# Fitting a helical minibinder to a Paenibacillus UPF0342 protein

The binding site on the UPF0342 protein from Paenibacillus posed a problem of mixed chemistry. Its helices displayed leucine, methionine and phenylalanine beside acidic and basic side chains, so a binder had to cover greasy surface while accommodating nearby charges.

Target sequence: MSVYDKAHELTKALQDSEEAKELSAALQAARSNPEAKRMMDDFRGKQSVLQQKMAAGEQPSPSDVEMMDSLYKQVNQNPLLQRAFDAERKFSVVFEDVTRIVTESLRDIME

The starting design was a 66-residue minibinder that met this surface mainly through its first helix, with some help from its third.

Starting sequence: SSLFIELLQARAFYYFIQYLKEEREAEKNPDPEERKRLKKELLKSPNVKEAESLAGRVMLLEIANQ

All structures and effects on binding described here came from computation rather than laboratory measurement. Each mutant was built from, and compared with, the best design so far, called the template. Residues belong to the binder unless identified as the target's.

## 1. E6->G, L7->Y, A10->Q

With E6->G, L7->Y and A10->Q, computed binding went down sharply. L7 had nestled among target M40, A84, F85 and E88, and A10 against target F43 and F85. The mutant could not be placed reliably, so crowding by the larger side chains and loosening of the helix by glycine remained conjectures.

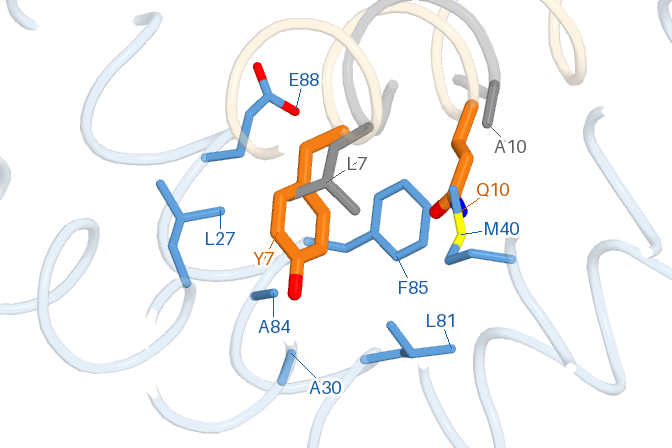
L7->Y and A10->Q are overlaid on the template's pose near target M40, A84 and F85, with old side chains gray, new ones orange and target residues blue. These views use one predicted model apiece and draw its polar contacts as dashes; some don't hold up in repeat predictions, and the text doesn't count them.

## 2. Q9->H, R11->A, K21->A

The predicted effect of Q9->H, R11->A and K21->A was negative. The alanines removed salt bridges from R11 to target E88 and from K21 to target D69, while H9 lacked glutamine's hydrogen bond to target R44. Losing these polar pairings probably outweighed a new hydrogen bond between Y14 and target D69.

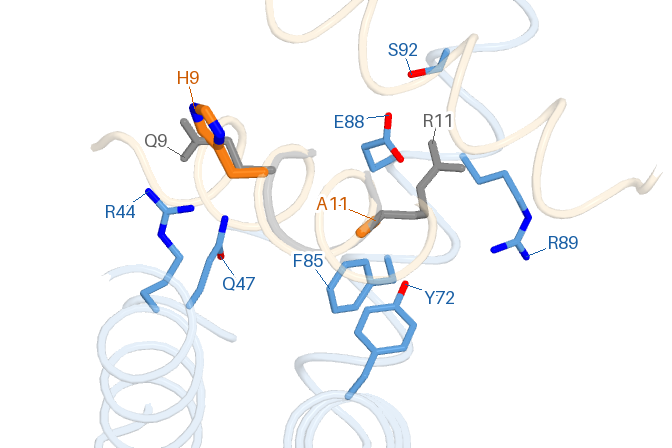
R11->A and Q9->H are shown with target R44, Y72, E88 and R89.

## 3. L8->I, F16->K, L20->Y

Combining L8->I, F16->K and L20->Y left computed binding about level, and the template stayed. I8 still touched target E88, and K16 target M54. Y20 traded target V65 for M54 and Q59, suggesting room for alternatives at this end of the helix.

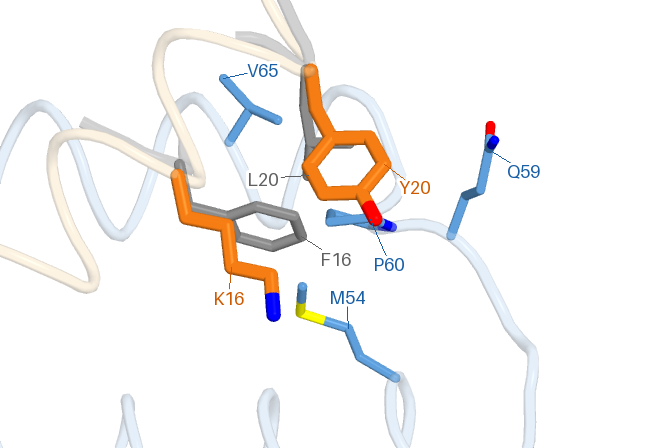
L20->Y and F16->K appear beside target M54, Q59, P60 and V65.

## 4. F4->Y, L20->V, R57->N

F4->Y, L20->V and R57->N made little predicted difference and were not kept. Y4 preserved the ring's contacts and added target F91, whereas V20 only grazed the target. N57 gave up salt bridges to target E88 and E96 but hydrogen-bonded to the latter, hinting that arginine was replaceable here.

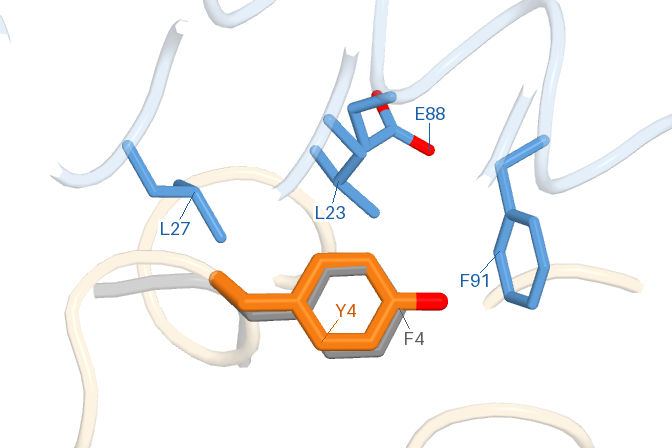
F4->Y is shown among target L23, L27, E88 and F91.

## 5. L3->Q, L7->F, L20->F

By the model, the mutant carrying L3->Q, L7->F and L20->F was less likely to bind. Q3 exchanged some nonpolar contact for hydrogen bonds, F7 additionally reached target L27 and L81, and F20 shifted toward target M54. Meanwhile F4 lost target L27, so the bulkier F7 may have disturbed its neighbour's fit.

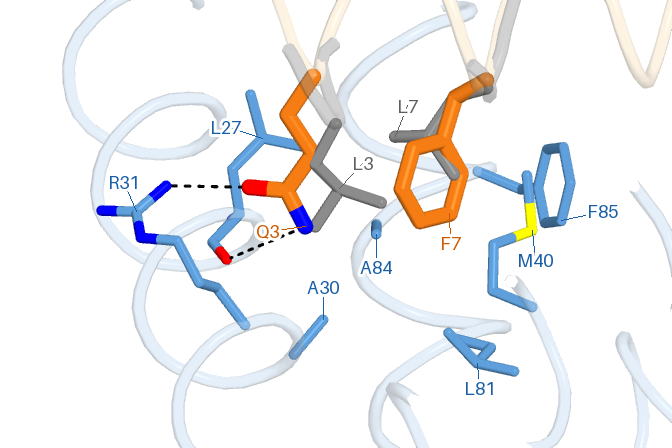
L7->F and L3->Q are drawn with target L27, R31, M40 and L81.

## 6. Y14->Q, L38->I, S53->R

With Y14->Q, L38->I and S53->R, computed binding went up, and this mutant became the template. Q14 stayed against target Y72 and added a hydrogen bond to target D69. R53 formed a salt bridge with target E96, which the short serine had scarcely reached.

Both edits gave an acidic group a partner, a plausible source of the gain, although neither was tested alone. Position 38, on the second helix, had no lasting target contact before or after.

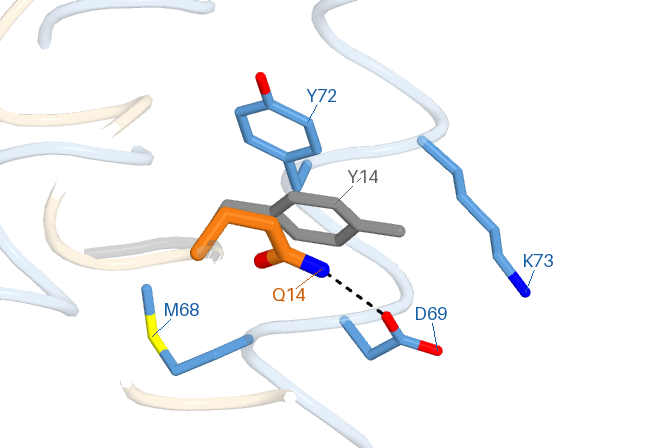
Y14->Q appears with target M68, D69, Y72 and K73.

## 7. L3->I, Q14->V, K21->N

L3->I, Q14->V and K21->N were expected to reduce affinity greatly. Target D69 lost both its hydrogen bond from Q14 and its salt bridge from K21: valine's side chain cannot donate a hydrogen bond, and asparagine is short and neutral. I3 also slipped off target L27, possibly adding to the cost.

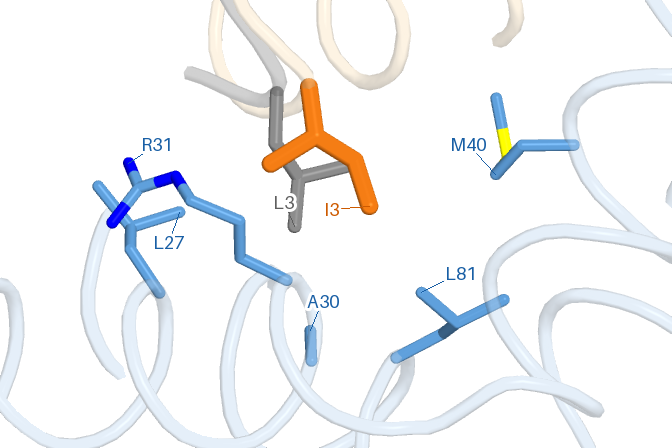
L3->I is shown near target L27, A30 and R31.

## 8. L3->W, L8->Q, Q14->W

For L3->W, L8->Q and Q14->W, the predicted effect was strongly negative. W14 lay against target Y72 without the hydrogen bond to target D69, while Q8 stayed beside target E88. W3 spread toward target K37, M40 and L81, but both it and F4 lost target L27. Wider reach apparently did not make up for these losses.

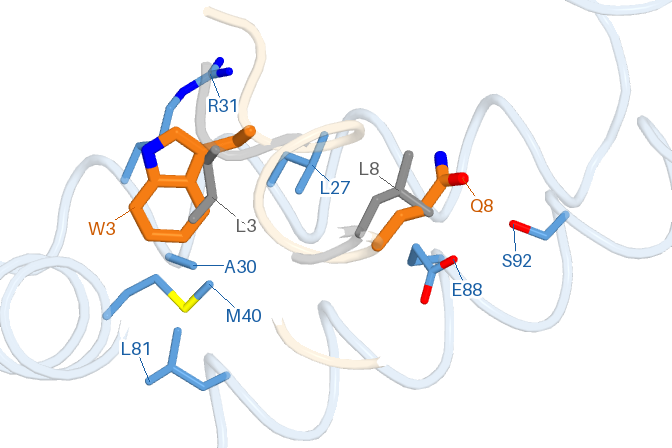
L3->W and L8->Q are drawn with target L27, M40, L81 and E88.

## 9. L3->A, L20->I, R53->K

Computed binding fell with L3->A, L20->I and R53->K. The small A3 no longer reached target A30 or R31, and I20 lost target V65. Because K53 preserved the salt bridge to target E96, thinner nonpolar contact seemed the likelier cause.

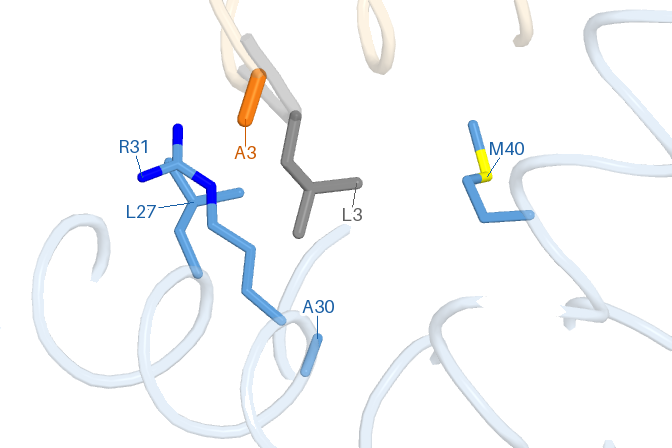
L3->A appears beside target L27, A30 and R31.

## 10. Q14->K, R24->W, R53->W

Q14->K, R24->W and R53->W made binding less likely, by the model. W24 extended its contact from target P62 to S61 and V65. However, K14 lost the hydrogen bond to target D69, and W53 the salt bridge to target E96. Lysine formed no replacement bridge, a reminder that opposite charges also need suitable geometry.

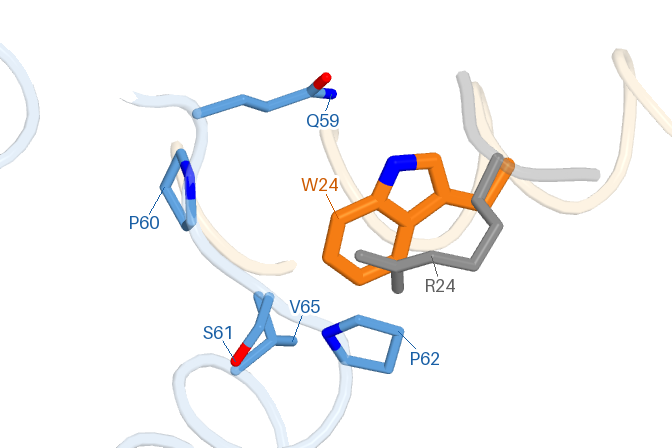
R24->W is shown with target S61, P62 and V65.

## 11. Q9->E, R24->Q, R57->I

Q9->E, R24->Q and R57->I were expected to enhance affinity, and all were carried into the new template. E9 turned a hydrogen bond with target R44 into a salt bridge and added a backbone hydrogen bond with target Q47. Q24 hydrogen-bonded to the backbone of target P60.

I57 surrendered salt bridges to target E88 and E96 and settled against target F95, a natural partner for a hydrocarbon side chain. Any of these changes could have contributed.

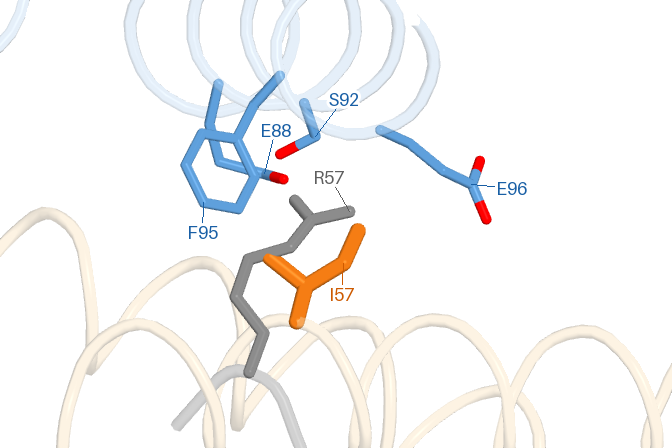
R57->I is drawn among target E88, S92, F95 and E96.

## 12. E6->I, L7->E, L8->I

After E6->I, L7->E and L8->I, computed binding dropped steeply. No dependable bound arrangement emerged. I8 had been tolerated in mutant 3, and I6 removed a negative charge near target D41. Suspicion therefore fell on E7, which would put a carboxylate in a greasy pocket beside target E88.

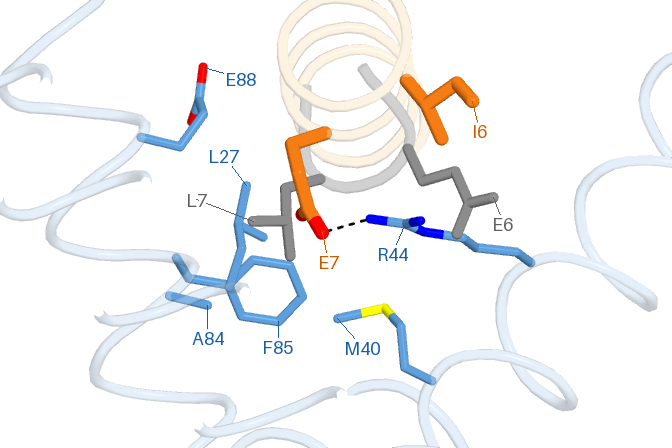
L7->E and E6->I appear with target M40, R44, F85 and E88.

## 13. E27->D, L43->K, I57->L

The predicted effect of E27->D, L43->K and I57->L was roughly neutral, leaving the template in place. Positions 27 and 43 made no persistent target contact. L57 kept target F95 and also touched target S92 and E96, without evident benefit.

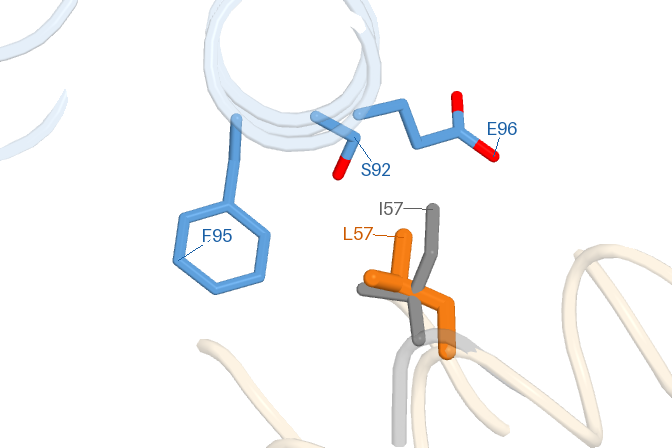
I57->L is shown beside target S92, F95 and E96.

## 14. L3->I, F4->M, R53->L

L3->I, F4->M and R53->L were expected to reduce affinity. Although I3 gained target A30 and R31, the flexible M4 lost the ring's contacts with target L27 and E88. L53 still touched target E96 but could not pair with its charge. Either loss might have explained the decline.

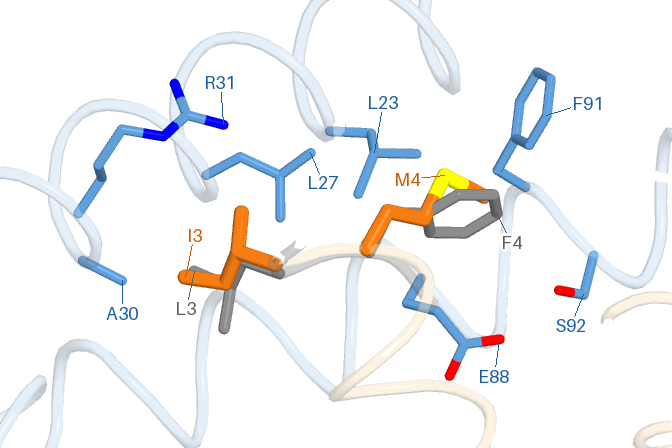
F4->M and L3->I are drawn with target L23, L27, R31 and F91.

## 15. L7->K, R11->H, L20->W

By the model, L7->K, R11->H and L20->W made binding far less likely. The mutant's placement was too uncertain to assign contacts. Lysine would have brought charge into the pocket that L7 filled, and histidine probably could not sustain R11's salt bridge to target E88. The part played by W20 was unclear.

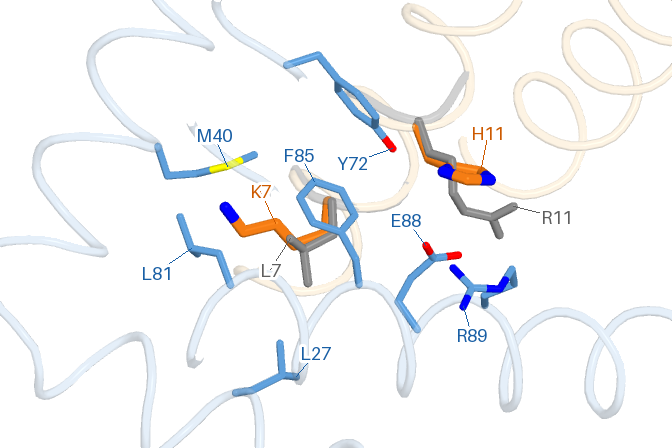
L7->K and R11->H are overlaid on the template's pose near target M40, F85, E88 and R89.

## 16. E22->D, K44->N, I57->L

Computed binding held about steady with E22->D, K44->N and I57->L, so none was adopted. Positions 22 and 44 did not consistently engage the target, and L57 repeated its contacts from mutant 13. Leucine and isoleucine thus looked interchangeable against target F95.

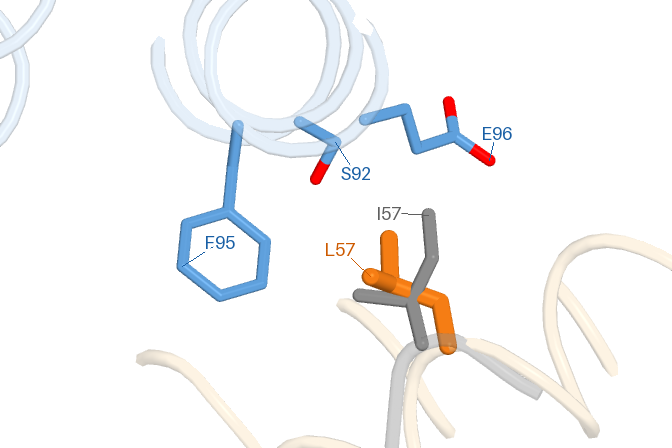
I57->L appears with target S92, F95 and E96.

## 17. E9->D, F16->W, R53->K

E9->D, F16->W and R53->K left expected affinity essentially unchanged, and the template was retained. D9 and K53 preserved the salt bridges to target R44 and E96, suggesting that charge mattered more than exact shape. Positions 13 and 16 both lost target M54 with no evident net penalty.

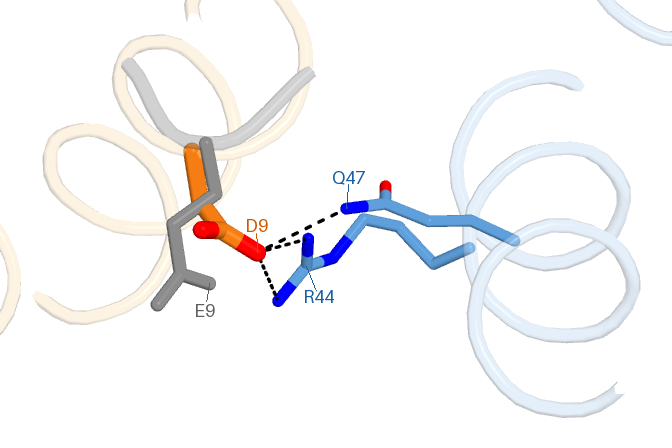
E9->D is shown with target R44 and Q47.

## 18. L7->V, E9->W, Q24->N

L7->V, E9->W and Q24->N had a negative predicted effect. The smaller V7 lost target M40 and A84, and the shorter N24 missed the backbone of target P60. W9 gave up the salt bridge to target R44; E6 took over that pairing, apparently without offsetting the losses.

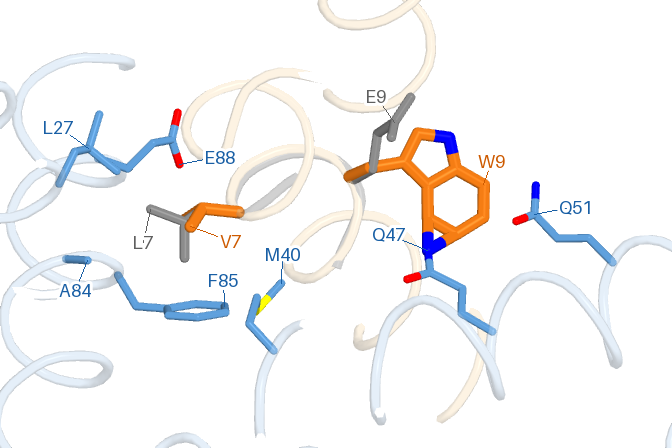
L7->V and E9->W are drawn with target M40, Q47, A84 and F85.

## What the target wants from a binder

The best design was mutant 11, which carried Q9->E, Y14->Q, R24->Q, L38->I, S53->R and R57->I. Its computed binding was far better than that of the start, and its interface was predicted with confidence.

Final sequence: SSLFIELLEARAFQYFIQYLKEEQEAEKNPDPEERKRIKKELLKSPNVKEAERLAGIVMLLEIANQ

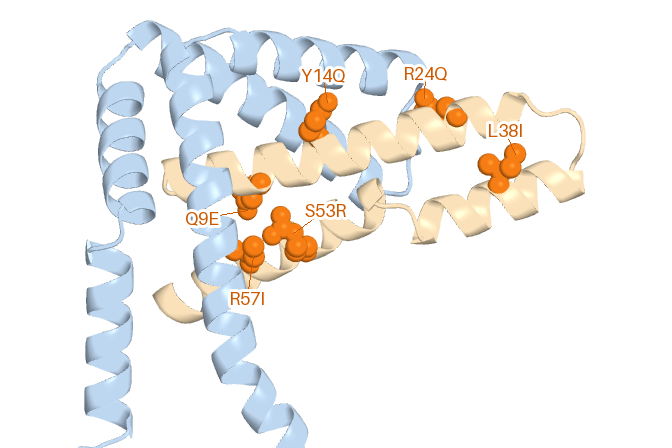
The final complex shows the target in pale blue and the binder in pale orange, with side chains that differ from the start as orange spheres.

Because edits came in groups, preferences at single positions remained inferences. The predictions favored a nonpolar core of L3 against target L27, an aromatic ring at position 4, and especially L7 among target M40, A84 and F85. A10, F13 and I17 continued this surface, though the last two were never varied. On the third helix, isoleucine or leucine at position 57 suited target F95.

Around that core, the predictions favored an acid at position 9 for target R44, R11 for target E88, Q14 and K21 for target D69, Q24 for the backbone of target P60, and arginine or lysine at position 53 for target E96. Positions 8, 16 and 20 accepted some variation. The changes to avoid, by the model, were charge or a different size at position 7, replacement of L3, and removal of the polar partners of target D69, E88 and E96 at positions 11, 14, 21 and 53.